The target was a HicA family toxin from a type II toxin-antitoxin system of Methanomicrobiales. Its binding site lay mainly on β-strands, with adjoining loops and a helical edge, and mixed exposed hydrophobic side chains with polar and charged ones.

Target sequence: MPKLPVVSSSDIVRVLEKLGYSFVHQRGSHIKMVKETDNKRHMIIIPLRKEQTRPTLNNILNDIANHNDITKEDLVALFR

The binder was an antibody Fv with a heavy chain (HC) and a light chain (LC).

Starting design: VH: EVTLKESGPALVKPTQTLTLTCTFSGFGLSISRVVVGWIRQPPGKALEWLANIWGKNEKDYNPSLKNRLTISKDTSKNQVVLTMTNMDPVDTATYYCARLLLFKLDVWGQGTMVTVSS VL: DIQMTQSPSSLSASVGDRVTITCLASEDIDIVVAWYQQKPGKAPKLLIYAADTLESGVPSRFSGSGSGTDYTLTISSLQPEDFATYYCQQLYDPPYTFGGGTKVEIK

Here is the predicted structure of the unmutated complex.
């Protein structure tokens, strides 16, 4: 099991942009990003945090990995 | 290094429409990713937020200025345009554009003074 | 609309003093607050965002704190270049309101 990195909302936004997500807006204390392809649309909500909690980060990473057909390990490597 | 610069008329007569342009330079990113807000400041008074345009052309407007504001992007020119109808002397202010990046307005233009008088 | 009540409206202090400025939001804004410095004739400059995160290049004598509705900007040892007006802004919900400002004068 790969060790989860300590990441901010900004780090998550940066990695999502590399995966083809676009920033939609900020609402309350949450960031909305979307990835649209001809066949798929995936929306993801990221809490605004200097340091994401481990449960929140884990859920976000699982969601990203599943939608982008990549392993969680490969995804975690994008933060390093 | 990112810069923004406001442009538009220095003097506008009451009832006229103000058009302000915010031009970006030094961005390493496409304008579709850039979020811009407009803020004004009457002489000697506090800052007042006017509008944002988000990366997917979603827009937020200050409801106190009801249907007077329109914001849009021109991606071919790296510009954001703010239009404000039915100008009044109380709208005399310095108008700023600024980049919104996650919790913050981190880059501001120098501001442009707009005077509304007969 | 979320109101930001900033206090004091002005203060005078000596070089080396600790200065504290507060903003009270009319509802919980969950740390989504930024602080700006503005010198006469200039655009505002970002100091602090997300309540307590210092913007790059900002001197470490500036710090922020708070949660819920109560937020504070602190200058730990006031310097002559800190003479300015300071603003808080909530970025939680539009309209993204600013506080009324605090003018800091150096004695």
């Amino acid at each position: 099991m790969p060790k989860l990195p300590v990441v901010s909302s900004s780090d998550i936004v940066r990695v999502l942009e590399k995966l083809g997500y676009s920033f939609v807006h900020q609402r309350g204390s949450h960031i909305k990003m979307v990835k649209e392809t001809d066949n798929k649309r995936h929306m993801i909500i990221i809490p605004l945090r200097k340091e994401q909690t481990r449960p929140t980060l884990n859920n976000i990473l699982n969601d990203i990995a599943n939608h982008n057909d990549i392993t969680k390990e490969d995804l975690v490597a994008l933060f390093r | 290094e990112v810069t923004l610069k406001e442009s538009g008329p220095a003097l506008v007569k009451p009832t006229q429409t103000l058009t302000l342009t915010c031009t970006f330079s030094g961005f390493g990113l496409s304008i579709s990713r850039v979020v811009v807000g407009w803020i004004r400041q009457p002489p000697g008074k506090a800052l007042e937020w006017l509008a944002n345009i988000w990366g997917k052309n979603e827009k937020d407007y200050n409801p106190s200025l009801k249907n007077r504001l329109t914001i849009s992007k021109d991606t071919s020119k790296n510009q954001v345009v703010l239009t404000m109808t039915n100008m009044d002397p109380v709208d005399t202010a310095t108008y700023y554009c600024a980049r919104l990046l996650l919790f913050k307005l981190d880059v501001w233009g120098q501001g442009t003074m707009v005077t509304v008088s007969s | 609309d979320i109101q930001m009540t900033q206090s004091p409206s002005s203060l005078s202090a000596s070089v080396g003093d600790r200065v504290t400025i507060t903003c009270l939001a009319s509802e919980d804004i969950d740390i989504v607050v930024a602080w700006y410095q503005q010198k006469p004739g200039k655009a505002p400059k970002l100091l602090i965002y997300a309540a307590d995160t210092l913007e790059s290049g900002v001197p470490s004598r500036f710090s922020g704190s708070g949660s819920g509705t109560d937020y504070t900007l602190t200058i730990s040892s006031l310097q002559p270049e800190d003479f300015a007006t300071y603003y808080c802004q909530q970025l939680y919900d539009p309209p993204y309101t600013f506080g009324g400002g605090t003018k800091v004068e150096i004695k």

Numbering is sequential along each chain, and residues without an HC or LC label belong to the target. All structures and outcomes here were predicted, and none was measured. Each candidate was built on the best design so far, called the reference, and compared with it.

HC L102->T / LC Y92->T ranked worse than the starting design. HC L102 had rested against S10, V13, F23 and I31, while LC Y92 lay against G28 and shared a main-chain hydrogen bond with it. The candidate could not be placed reliably. Threonine may have been too polar for the leucine's largely hydrophobic patch, but the two mutations were not separated.

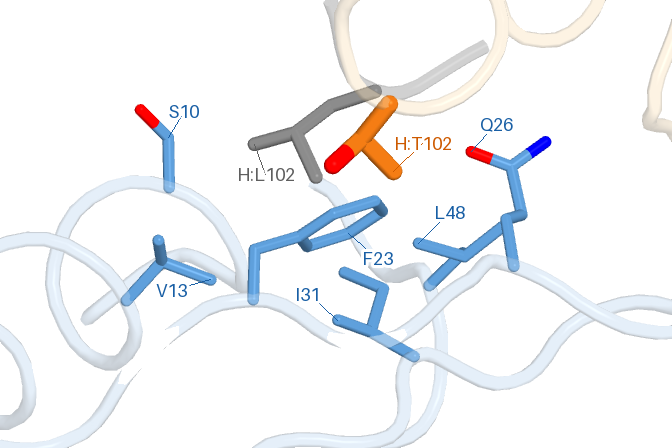
HC L102->T is overlaid on the reference pose near V13, F23 and I31, with the old side chain gray, the new one orange and target residues blue. Only one of the repeated predictions is pictured each time, with dashes for its possible hydrogen bonds; the text goes by what most predictions agree on, which may be fewer bonds.

Predicted affinity was far lower for HC F103->M / LC Y92->D. HC F103 had touched L48 and made a backbone hydrogen bond with Q26. No dependable pose emerged, so either the lost aromatic rings or the new charge beside G28 could have been responsible.

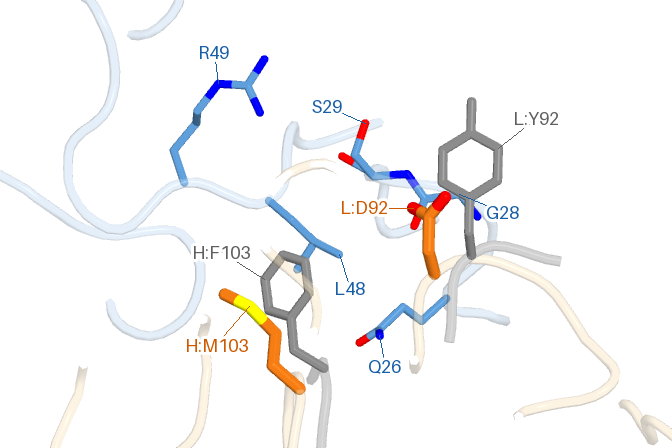
HC F103->M / LC Y92->D is shown with Q26, G28, S29 and L48.

HC K56->F / HC L102->V ranked better and became the reference. The lysine had touched V24 and formed a salt bridge with E36. Phenylalanine gave up that bridge but spread across V24, V34, E36 and R41. The smaller valine kept V13, F23 and I31 while losing S10, and HC E58 slipped away from H25. Broader coverage by the ring plausibly outweighed these losses, though neither mutation was tested alone.

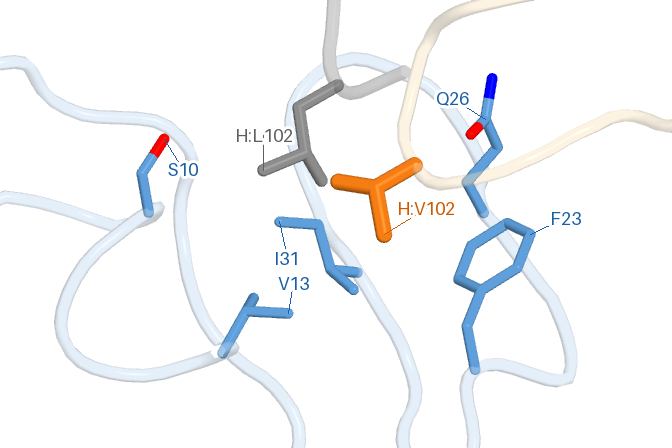
HC L102->V is shown among S10, V13, F23 and I31.

HC F103->R / LC I31->L ranked far worse. In the reference, HC F103 nestled among Q26, S29, I31 and L48, and LC I31 leaned on L48 and K50. The candidate had no reliable pose. Burying a charge in the phenylalanine's partly hydrophobic niche was a likely cost, although the LC mutation may have contributed.

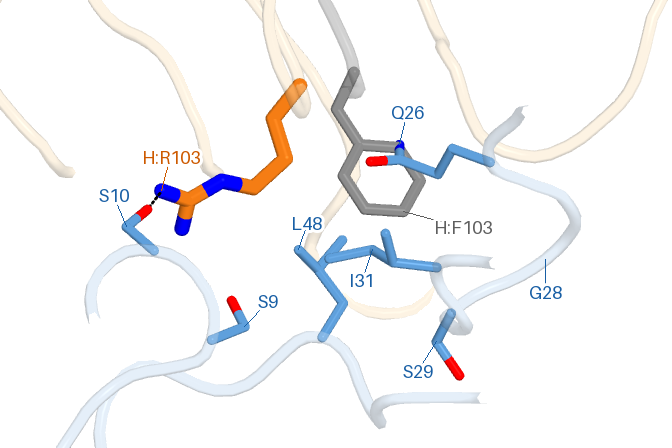
HC F103->R is shown with Q26, S29, I31 and L48.

With HC G55->A / LC A50->D, predicted affinity was higher, and both mutations were carried forward. HC A55 kept the glycine's main-chain hydrogen bond with V24 and added nonpolar contact there. LC D50 stayed against L48 and gained a backbone hydrogen bond with K50, while HC E58 returned to H25. Each mutation added to an existing contact, and either could have supplied the gain.

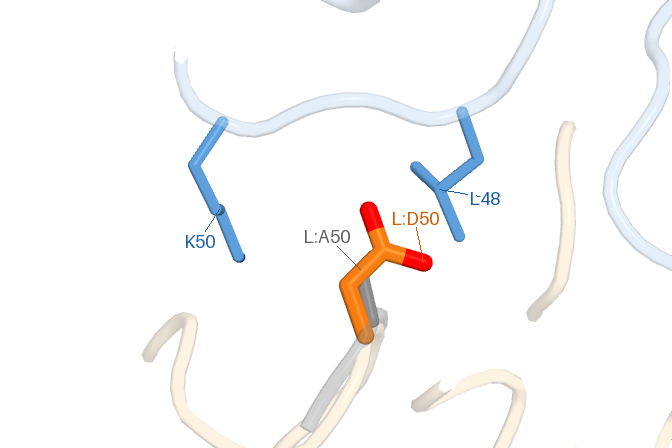
LC A50->D is shown beside L48 and K50.

HC D60->Q / LC D30->Q ranked far worse than this new reference. HC D60 had formed a salt bridge with R27, and LC D30 had touched and hydrogen-bonded to S29. Glutamine is longer and uncharged, so it may have disrupted either pairing, but no trustworthy pose was available to show which.

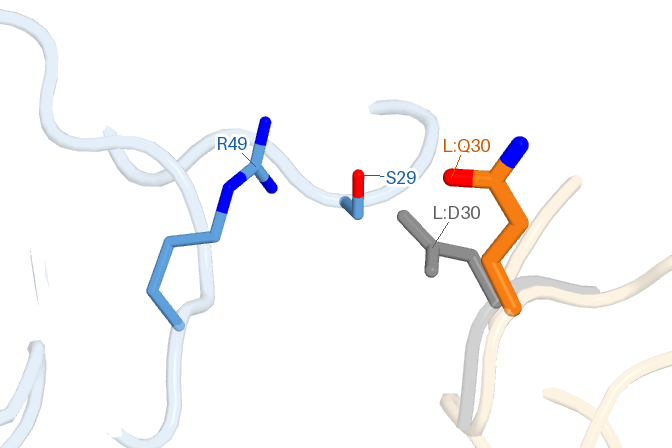
LC D30->Q is overlaid on the reference pose near S29 and R49.

HC L101->I / HC V102->W lowered predicted affinity. Isoleucine settled against F23, where leucine had only grazed F23 and Q26. Tryptophan added S10 and V13 to the valine's contacts with F23 and I31. Elsewhere HC W54 gained F23 and HC F103 gained H30, but HC F56 lost V34 and R41, and LC I31 lost K50. The added bulk may have shifted the binder at the expense of these outlying contacts.

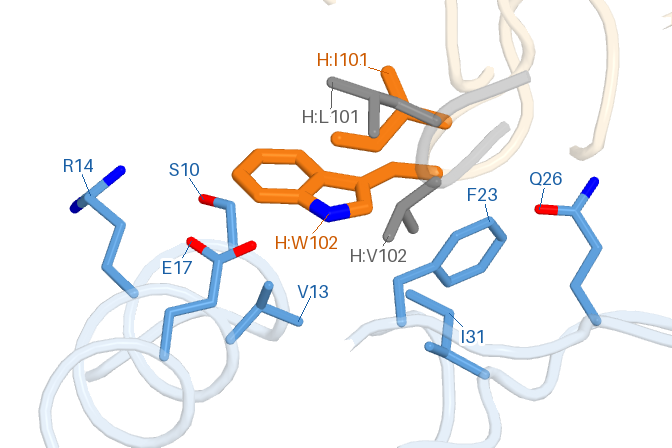
HC L101->I / HC V102->W is shown with S10, V13, F23 and I31.

On its own, HC F103->Y ranked far worse. The only addition was a hydroxyl, yet the complex could no longer be modelled with confidence. The niche formed by Q26, S29, I31 and L48 apparently lacked either room or a partner for a polar ring tip.

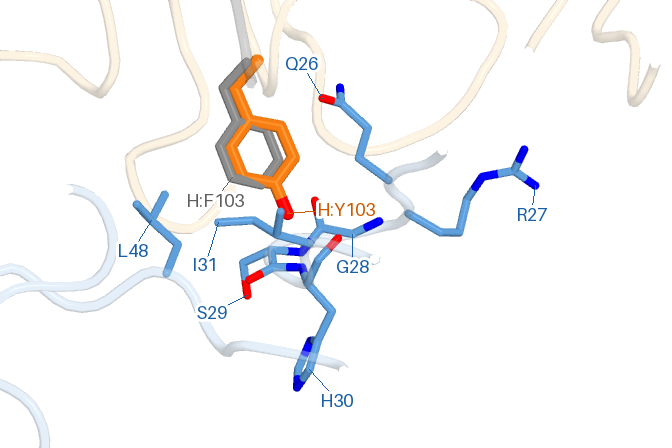
HC F103->Y is overlaid on the reference pose among Q26, S29, I31 and L48.

Predicted affinity was lower with HC V35->M. Both side chains met F23, and HC W54 now did too, but HC F56 again lost V34 and R41, and LC I31 lost K50. The longer methionine reached no new partner and may have nudged the interface out of register.

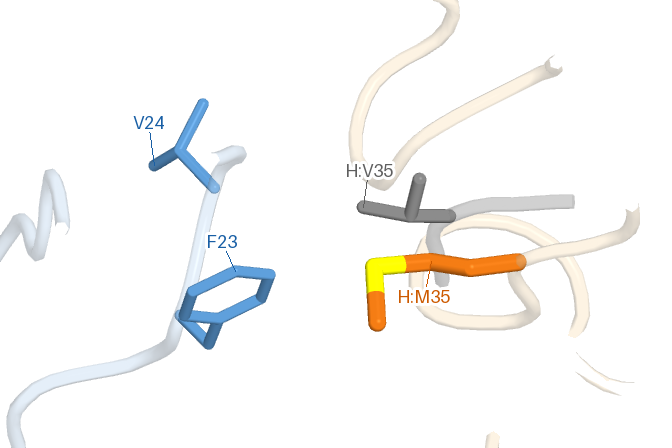
HC V35->M is shown beside F23 and V24.

HC F103->Y / LC D50->A ranked far worse and gave no reliable pose. It put the hydroxyl into the niche by I31 and L48 and removed the aspartate that had bonded with K50. Since tyrosine alone had caused a large drop, it could account for this one, leaving the alanine's share unknown.

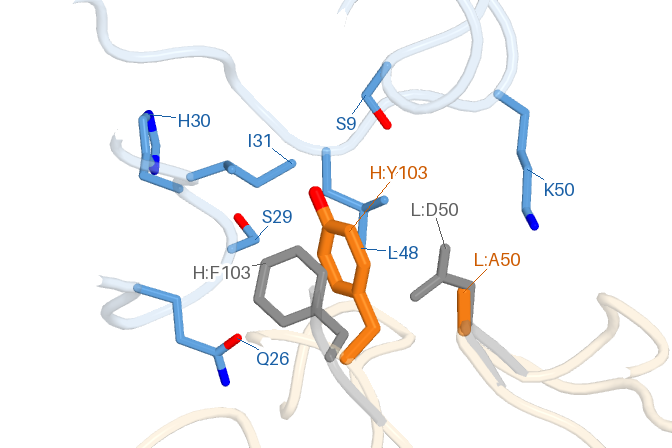
HC F103->Y / LC D50->A is overlaid on the reference pose near Q26, I31, L48 and K50.

HC R33->V ranked worse. Arginine had reached out to a hydrogen bond with S22 and a salt bridge with E36, whereas valine merely brushed F23. LC I31 also parted from K50. This position seemed to need the reach and charge that a short hydrophobic side chain lacks.

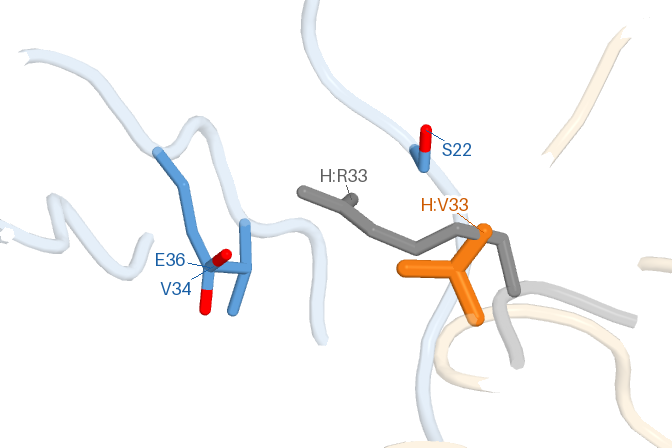
HC R33->V is shown with S22, V34 and E36.

LC I31->E / LC T53->N gave lower predicted affinity. LC I31 had lain against L48 and K50, and LC T53 had hydrogen-bonded to K50. Their replacements hardly reached those residues, although HC W54 gained F23. Glutamate formed no salt bridge with the nearby lysine, so close contacts were apparently surrendered for little return.

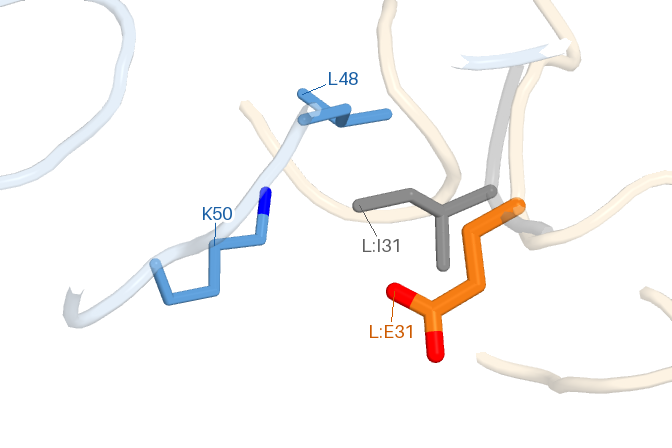
LC I31->E is shown beside L48 and K50.

HC L101->Y ranked far better and became the reference. Where leucine had only skimmed F23 and Q26, tyrosine lay against F23 and E17 and hydrogen-bonded to E17 on the helix. HC L100 gained Q26 and HC F103 gained H30, while LC I31 lost K50. Tyrosine probably suited this underfilled spot because it offered a ring to a hydrophobic surface and a hydroxyl to the acid beside it.

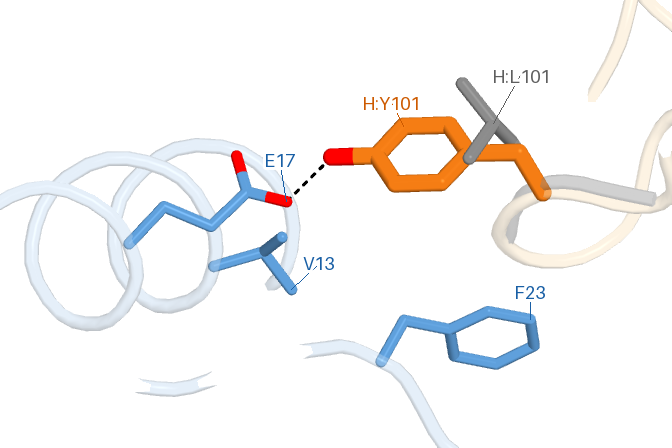
HC L101->Y is shown with V13, E17 and F23.

Predicted affinity was lower for HC R33->M / LC Y92->L. Methionine traded the E36 salt bridge for contact with V24. Leucine preserved the tyrosine's main-chain bond with G28 and its contacts with G28 and S29. HC W54 gained F23 and LC I31 regained K50, but HC L100 lost Q26. The missing salt bridge was the likelier cause, consistent with HC R33->V, though the leucine could not be cleared.

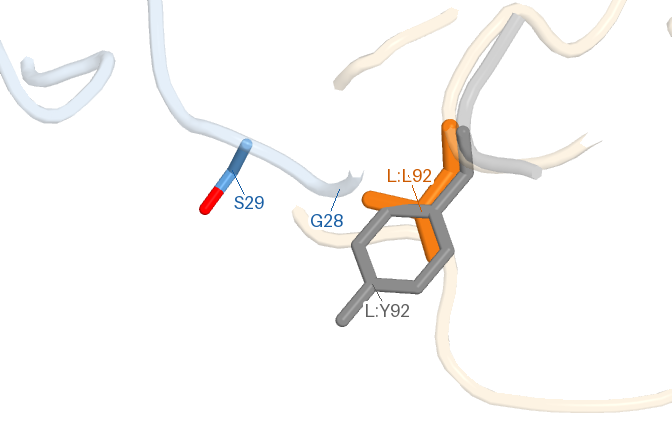
LC Y92->L is shown beside G28 and S29.

HC L100->Y ranked worse. Tyrosine kept the leucine's contact with Q26, added a hydrogen bond to it and reached F23. HC W54 also met F23, and LC Y96 hydrogen-bonded to R27. These contacts were all gains and did not explain the result.

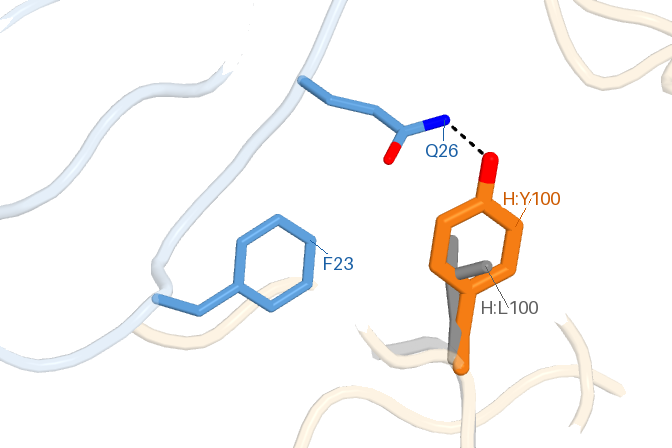
HC L100->Y is shown with F23 and Q26.

LC D50->Q left predicted affinity about the same, and the reference was kept. Glutamine reproduced both the contact with L48 and the backbone hydrogen bond with K50, suggesting that a negative charge was not essential here.

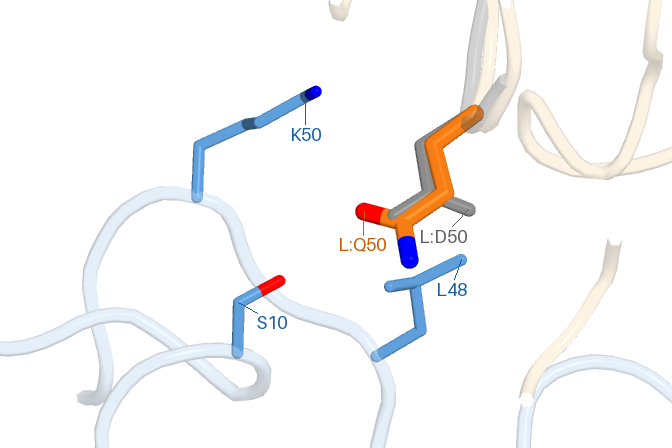
LC D50->Q is shown with S10, L48 and K50.

The best design overall carried HC G55->A / HC K56->F / HC L101->Y / HC L102->V / LC A50->D. It ranked far better than the starting design, and its interface was predicted with confidence.

Final design: VH: EVTLKESGPALVKPTQTLTLTCTFSGFGLSISRVVVGWIRQPPGKALEWLANIWAFNEKDYNPSLKNRLTISKDTSKNQVVLTMTNMDPVDTATYYCARLYVFKLDVWGQGTMVTVSS VL: DIQMTQSPSSLSASVGDRVTITCLASEDIDIVVAWYQQKPGKAPKLLIYDADTLESGVPSRFSGSGSGTDYTLTISSLQPEDFATYYCQQLYDPPYTFGGGTKVEIK

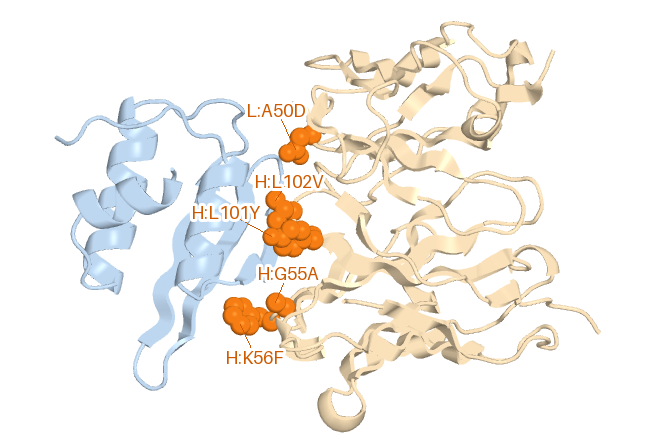
The whole final complex is shown with the target pale blue, the binder pale orange and the side chains that differ from the start as orange spheres.

Against this target, the predictions favored an interface centered on the third HC hypervariable loop. They preferred tyrosine at HC 101 to span F23 and E17, a modest aliphatic residue at HC 102 against F23 and I31, and phenylalanine at HC 103 in the niche by Q26, I31 and L48. Along the strands they favored HC A55 and HC F56 over V24, although each was tested only alongside another mutation.

Around that center, the favored designs kept charged partners in place: HC R33 for E36, HC D60 for R27 and LC D52 for K50. LC D30 and LC Y92 held the loop at G28 and S29, while LC I31, LC T53 and either aspartate or glutamine at LC 50 covered L48 and K50. The predictions argued against replacing HC F103, even with tyrosine, and against candidates that removed the charges at HC 33 or HC 60 or added bulk at HC 35, HC 100 or HC 102. Extra contacts alone did not ensure higher predicted affinity.